# Reading a minibinder interface with GspG

The target is GspG, the major pseudopilin of the type II secretion system, from Pseudomonadota.

Target sequence: MIIALLAGFVGPRIFSNVDSAKEKTALRQMHSLADALGQYRLDTGSYPTESQGLNALTEQPSDSTSWHGPYLTQQVPLDPWGNPYQWHNPTREKNSVNEVDITSGGKDGNSIVYGF

Starting minibinder: SSPEERRRRREEERAERNLRYKELGREAARKFEEYLRSIGIEGLSVADLLEEMDKLVPAWLRENGLDPNDEQLRRVLAKELRKAIKRALRERDQ

Modelled complex:
């Protein structure tokens, strides 16, 4: 019996306005990172821990036999403002249904949060 | 019974339960895969598919009269469902 008729799919949530080319680029990069994190989870059963970070997408964690990366074709990118993306597991979004998030500090501290 | 006989019985019971759980998981995975084909996944991220899997697991267990809090069963089911997602993604990418 399939319960796949549950109310529709819910995609990633975006919690800030996007009005510039850099912000759009950040969202595209965050989407690509989220896809790689999904591939990581498909292989290993879990998202990386917060301490493992996004480097788990390109560097095999110690003692992981289920890691079949790398999950990115290049190194983890910096955001368009030259800062590392932050990985949060669990998500730091308030009152969120999301499990995890990728966060950019954005321009002048106007953070962009990509939760899923 | 001896301690050795009790240990053997417990091992056999665990093995039988594991096989049963795997078969249930494979059935759920087949149905989930059919669902994914029916709706099409071209516009869905892997994260979207994993989120749907996470919602499905406890609902499917309850509908089949199984304990939704059985961590072993949840792990086995999730593993089989992840395989179904991998198959669906491979078919999309061909």
């Amino acid at each position: 019996m399939i319960i796949a008729l549950l109310a529709g799919f819910v995609g990633p949530r975006i919690f800030s306005n996007v009005d510039s080319a850099k912000e759009k680029t950040a969202l595209r990069q965050m989407h690509s990172l989220a896809d790689a994190l999904g591939q990581y989870r498909l292989d290993t059963g879990s998202y990386p821990t917060e301490s493992q970070g996004l480097n788990a997408l390109t560097e095999q964690p110690s003692d992981s036999t289920s890691w079949h990366g790398p999950y990115l074709t290049q190194q983890v990118p910096l955001d368009p403002w030259g800062n590392p993306y932050q990985w949060h597991n669990p998500t730091r979004e308030k009152n969120s249904v999301n499990e995890v998030d990728i966060t950019s500090g954005g321009k002048d501290g106007n953070s962009i949060v990509y939760g899923f | 019974s001896s301690p050795e006989e009790r240990r053997r019985r417990r091992e056999e019971e665990r093995a039988e339960r594991n096989l049963r759980y795997k078969e249930l998981g494979r059935e759920a995975a087949r149905k989930f895969e059919e669902y994914l084909r029916s709706i099409g996944i071209e516009g869905l991220s892997v994260a979207d598919l994993l989120e749907e899997m996470d919602k499905l697991v406890p609902a499917w267990l309850r509908e089949n009269g199984l304990d939704p809090n059985d961590e072993q069963l949840r792990r086995v089911l999730a593993k089989e469902l992840r395989k179904a997602i991998k198959r669906a993604l491979r078919e999309r990418d061909q």

Every structure and effect on binding described here is computed, not measured.

## The rim around target Leu42

Round 1. What does L19A+R82M do? Binder Leu19, in helix 1, has no lasting target contact. Binder Arg82, in helix 3, lies against target Leu42 and Gly45 and hydrogen-bonds to the Leu42 backbone.

Prediction: The modelled interaction gets stronger, and this variant becomes the working design, the base for further edits until one improves on it. Met82 rests on target Arg41, Leu42 and Gly45, while Ala19 makes no steady contact. Binder Ala47 gains a backbone hydrogen bond to target Asp35, and binder Lys86 loses its salt bridge to target Asp43. Neither edit can be credited alone.

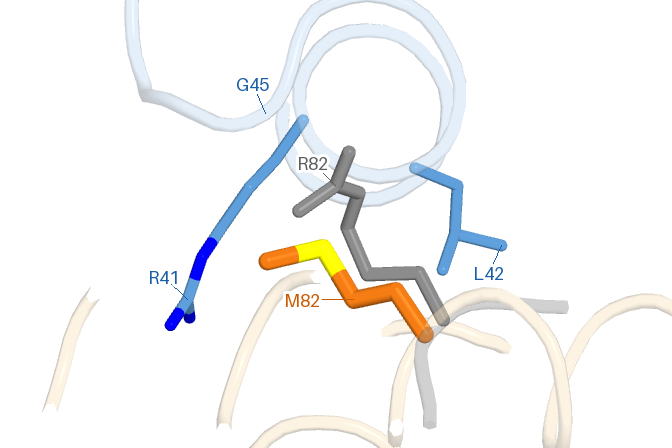
R82M beside target Arg41, Leu42 and Gly45, with the old side chain gray, the new one orange and target residues blue. In every panel, a dashed line is a polar contact in that particular model; the text follows the consensus of the predictions, so the two can differ.

## The binder's helix 2 face and Lys86

Round 2. How does V46L+A47E fare? Both helix 2 residues form backbone hydrogen bonds to target Asp35, and Val46 also sits against target Gly38, Gln39 and Leu42.

Prediction: The pair is predicted to be very harmful, and the binder cannot be placed reliably. Glutamate may be repelled by Asp35, or leucine may crowd the target helix.

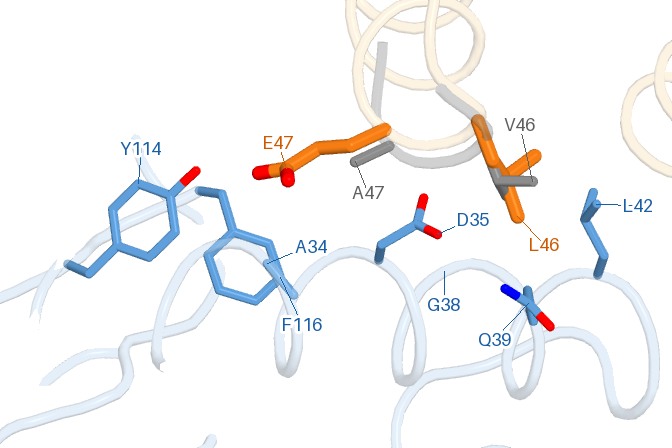
V46L+A47E overlaid on the earlier pose, near target Asp35, Gly38 and Leu42.

Round 3. What about V46N+A47D+K86W? This alters the same two positions plus binder Lys86, in helix 3, which touches target Leu42 and hydrogen-bonds to its backbone.

Prediction: The modelled interaction gets much weaker, with no dependable arrangement. A polar group at 46, an acid near target Asp35 and a bulky ring at 86 could each contribute.

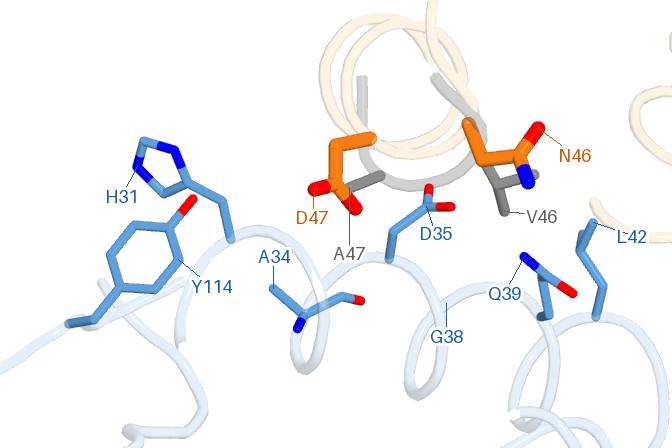
V46N+A47D overlaid on the earlier pose, near target Asp35, Gln39 and Leu42.

Round 4. What follows from D54S? Binder Asp54, in helix 2, forms a salt bridge with target Arg41 but also lies near the like-charged target Glu99.

Prediction: Serine is predicted to be very harmful, leaving the binder's position uncertain. The salt bridge probably matters more than any repulsion from Glu99.

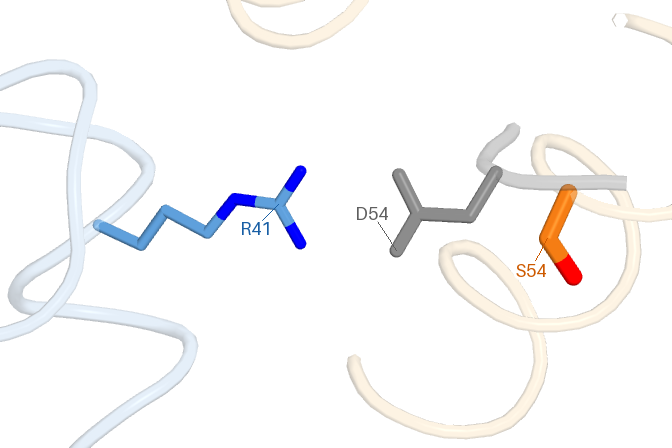
D54S overlaid on the earlier pose, beside target Arg41.

Round 5. How does K86M fare? It removes the charged tip of the lysine that meets target Leu42 and its backbone.

Prediction: A much weaker modelled interaction results, without a clear docking geometry. Methionine has similar length but cannot donate a side-chain hydrogen bond, which suggests that the amine matters.

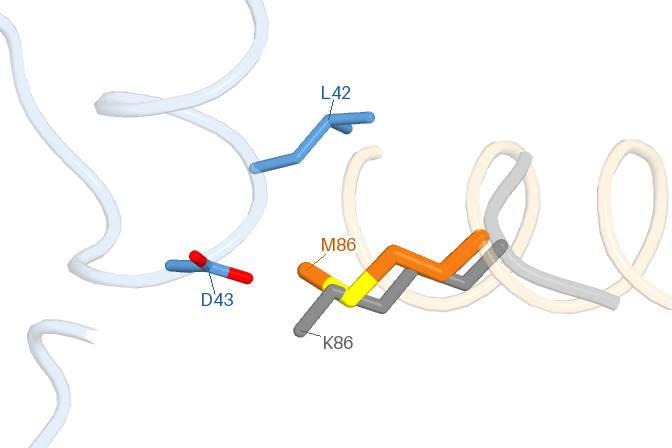
K86M overlaid on the earlier pose, beside target Leu42 and Asp43.

Round 6. What does V46Y do where the binder's valine meets target Gly38, Gln39 and Leu42?

Prediction: The edit is predicted to be very harmful, and no trustworthy placement emerges. Having no side chain, Gly38 lets a helix approach closely, so tyrosine may simply be too large.

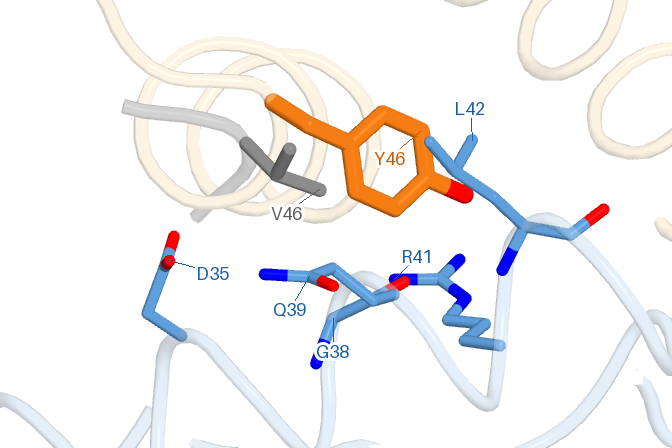
V46Y overlaid on the earlier pose, near target Gly38, Gln39 and Leu42.

Round 7. What happens with A47L+L50Q+L89V? Binder Ala47 bonds through backbone to target Asp35, binder Leu50 in helix 2 covers target Gly38 and Arg41, and binder Leu89 in helix 3 grazes target Leu42.

Prediction: The modelled interaction gets far weaker, and its geometry is unresolved. Polar glutamine may spoil the nonpolar contact at 50, though the other edits could share the blame.

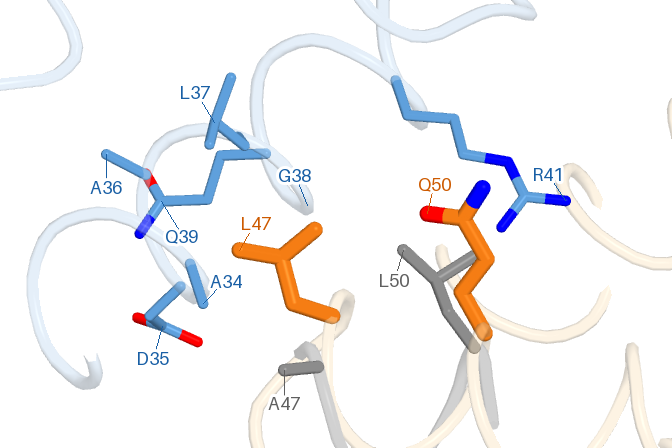
A47L+L50Q overlaid on the earlier pose, near target Asp35, Gly38 and Arg41.

Round 8. And L50D alone, replacing that leucine over target Gly38 and Arg41?

Prediction: This is predicted to be very harmful, with no settled binding mode. Although Arg41 offers an opposite charge, the spot seems to need nonpolar bulk, and burying an acid is costly.

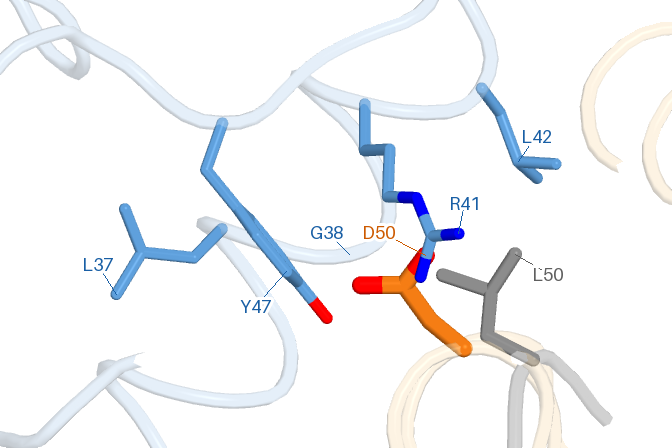
L50D overlaid on the earlier pose, near target Gly38, Arg41 and Leu42.

## From target Asp35 to Gly45

Round 9. What comes of A47G+M82F? Binder Ala47 has its backbone bond to target Asp35, and binder Met82 contacts target Arg41, Leu42 and Gly45.

Prediction: The modelled interaction gets much weaker. The binder shifts, Gly47 only brushes Asp35, and Phe82 keeps methionine's partners. Glycine may loosen helix 2, or the rigid ring may fit less well.

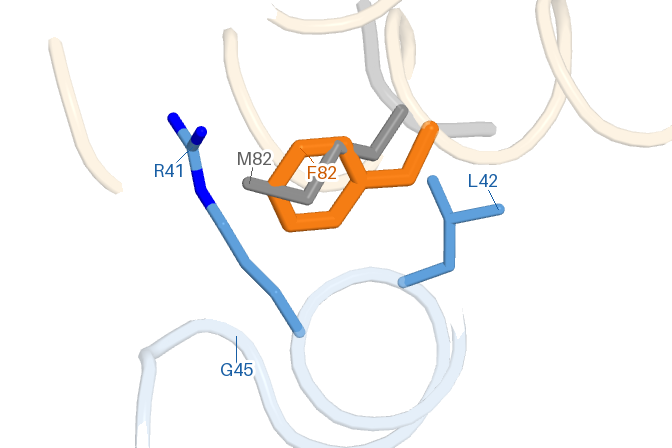
M82F beside target Arg41, Leu42 and Gly45.

Round 10. How does S45R+M53E fare? Binder Ser45, in a loop, lightly contacts target Asp35, and binder Met53, in helix 2, just reaches target Arg41.

Prediction: Together they are predicted to be very harmful, and the binder finds no reliable position. Each edit offers a complementary charge, so the contacts do not explain the result.

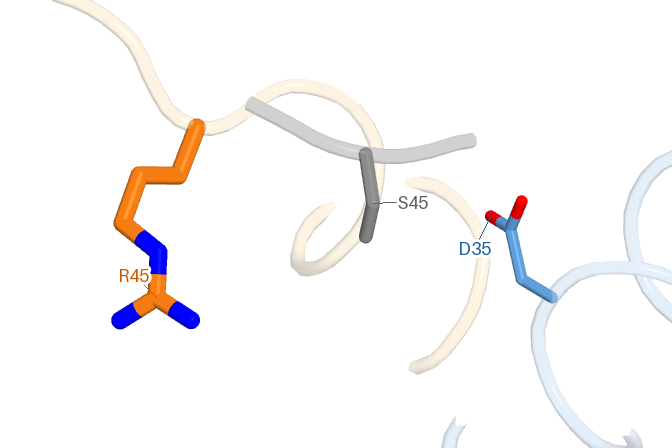
S45R overlaid on the earlier pose, beside target Asp35.

Round 11. What about S45G+V46A+L50R? Binder Ser45 skims target Asp35, while binder Val46 and Leu50 together cover target Gly38, Gln39, Arg41 and Leu42.

Prediction: The modelled interaction becomes far weaker, with an uncertain fit. Plausible causes include lost nonpolar contact and a positive charge facing target Arg41.

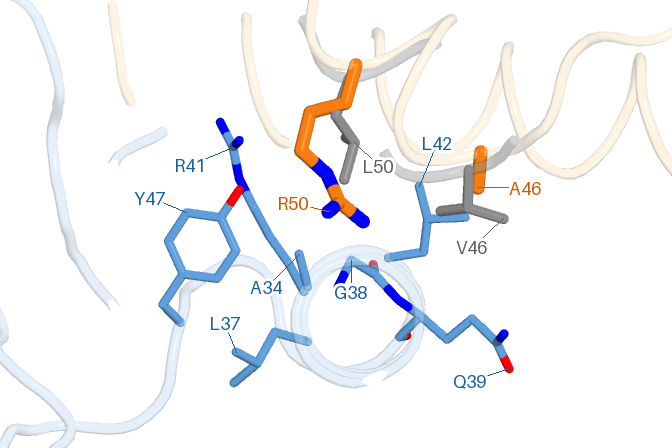
V46A+L50R overlaid on the earlier pose, near target Gly38, Arg41 and Leu42.

Round 12. What does L50A+M82S do? Between them, the old side chains touch target Gly38, Arg41, Leu42 and Gly45.

Prediction: Shortening both is predicted to be very harmful, and no convincing complex forms. The smaller residues probably leave this surface uncovered, though their effects cannot be separated.

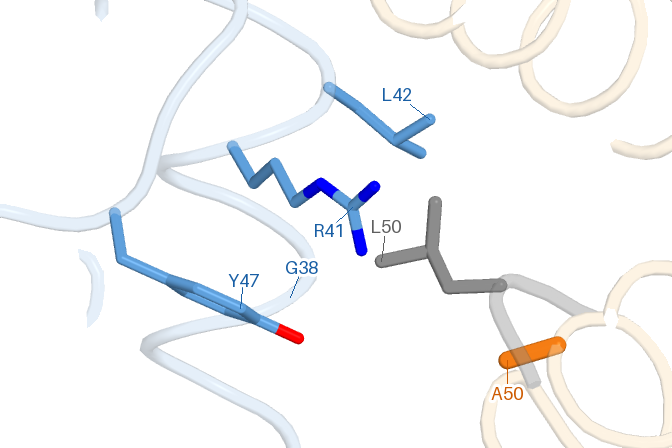
L50A overlaid on the earlier pose, near target Gly38, Arg41 and Leu42.

Round 13. How does M82W fare where methionine lies against target Arg41, Leu42 and Gly45?

Prediction: The modelled interaction gets much weaker, leaving the placement in doubt. As with phenylalanine, a rigid ring may suit this rim less than a long, flexible chain.

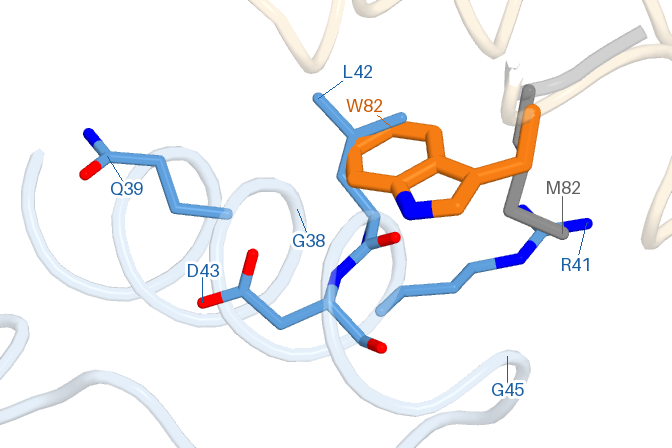
M82W overlaid on the earlier pose, near target Arg41, Leu42 and Gly45.

Round 14. What does S45K do, given serine's faint contact with target Asp35?

Prediction: Lysine is predicted to be very harmful, with no well-defined docking. So faint a contact does not explain this. Serine often caps the start of a helix, and might do so here.

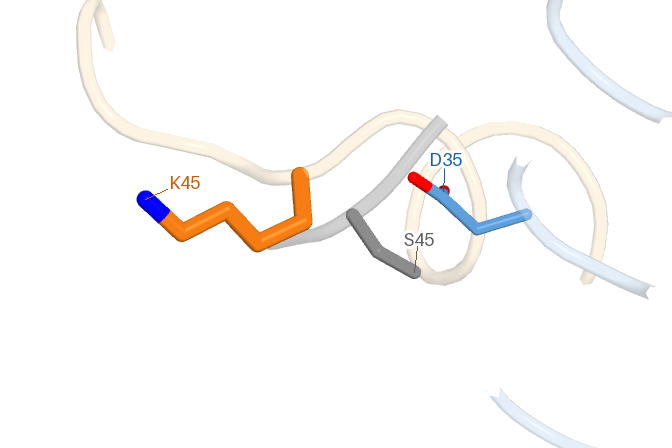
S45K overlaid on the earlier pose, beside target Asp35.

## Binder positions 47 and 48, and helix 3

Round 15. What happens with A47V, at the alanine with the backbone bond to target Asp35?

Prediction: Valine is predicted to be helpful and joins the working design. The binder shifts, and Val47 nestles against target Ala34 and Phe116. Binder Val46 gives up its bond to target Asp35 and its contact with target Gln39. The new nonpolar contact probably outweighs those losses.

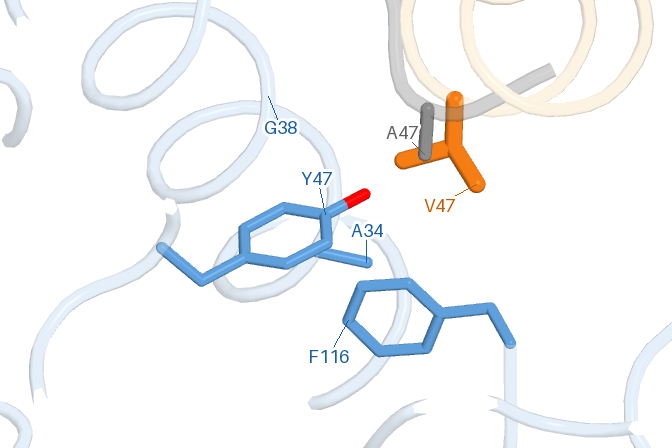
A47V with the old binder overlaid on the new pose, near target Ala34 and Phe116.

Round 16. How does D48K fare? Binder Asp48, in helix 2, now leans on target Phe9.

Prediction: The modelled interaction gets far weaker, with no secure placement, so Asp48 stays. Its contact with Phe9 offers no clear explanation.

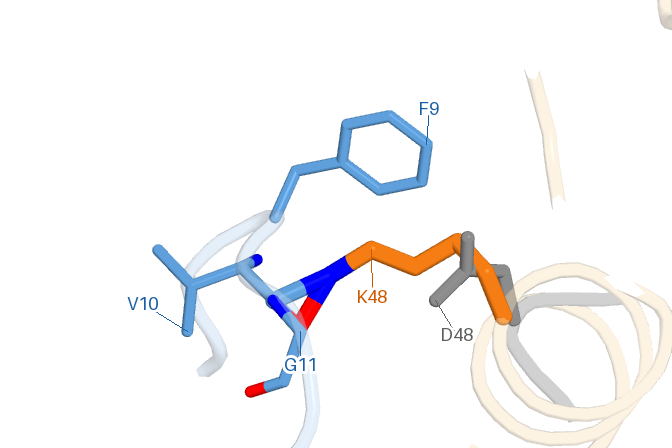
D48K near target Phe9, Val10 and Gly11.

Round 17. What does L77V+M82R+A88L do in helix 3? Binder Leu77 and Ala88 lack steady target contacts, while binder Met82 touches target Arg41, Leu42 and Gly45.

Prediction: The modelled interaction gets stronger, and all three edits are kept. The binder shifts, and Arg82 again contacts target Leu42 and Gly45 and hydrogen-bonds to the Leu42 backbone. Val77 and Leu88 have no lasting target contact but may adjust the binder's own fold, so arginine cannot take sole credit.

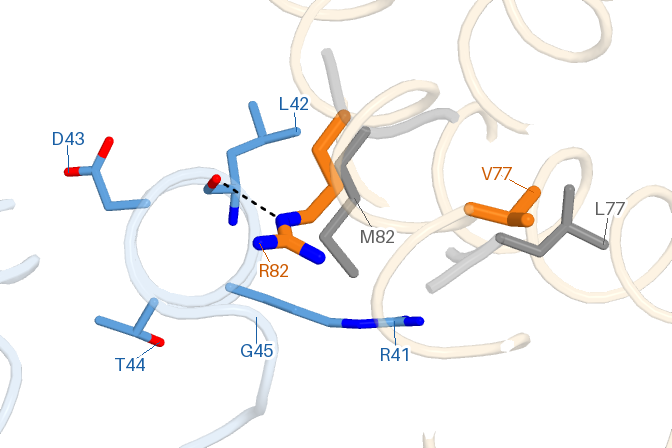
L77V+M82R, shown with target Arg41, Leu42 and Gly45.

## The whole interface

The best design comes from round 17 and carries L19A+A47V+L77V+A88L, with position 82 back to arginine. Its modelled interaction is much stronger than the starting design's, and its interface is confidently predicted.

Final sequence: SSPEERRRRREEERAERNARYKELGREAARKFEEYLRSIGIEGLSVVDLLEEMDKLVPAWLRENGLDPNDEQLRRVVAKELRKAIKRLLRERDQ

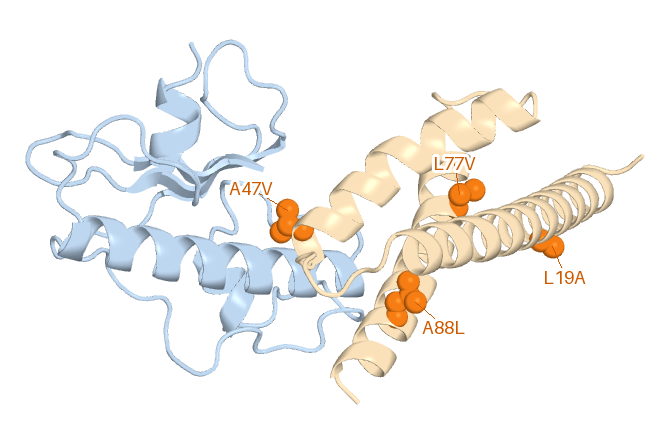
The final complex, with the target pale blue, the binder pale orange and side chains that differ from the start as orange spheres.

The predictions favor aliphatic side chains over target Gly38 and Leu42, supplied by binder Val46, Leu50 and Ile85, with binder Val47 reaching target Ala34 and Phe116. Charged residues surround this patch. Binder Asp54 pairs with target Arg41, and binder Lys86 bonds to target Asp43 and the Leu42 backbone. Binder position 82 suits a long, flexible chain, either arginine or methionine.

On the binder, the predictions also favor keeping Ser45 and Asp48, and avoiding aromatic rings at 46 and 82, an acid at 50, and loss of charge at 54 or 86. Acids, glycine or leucine at 47, and other replacements for Leu50, look unfavorable too, but were tried only alongside other edits.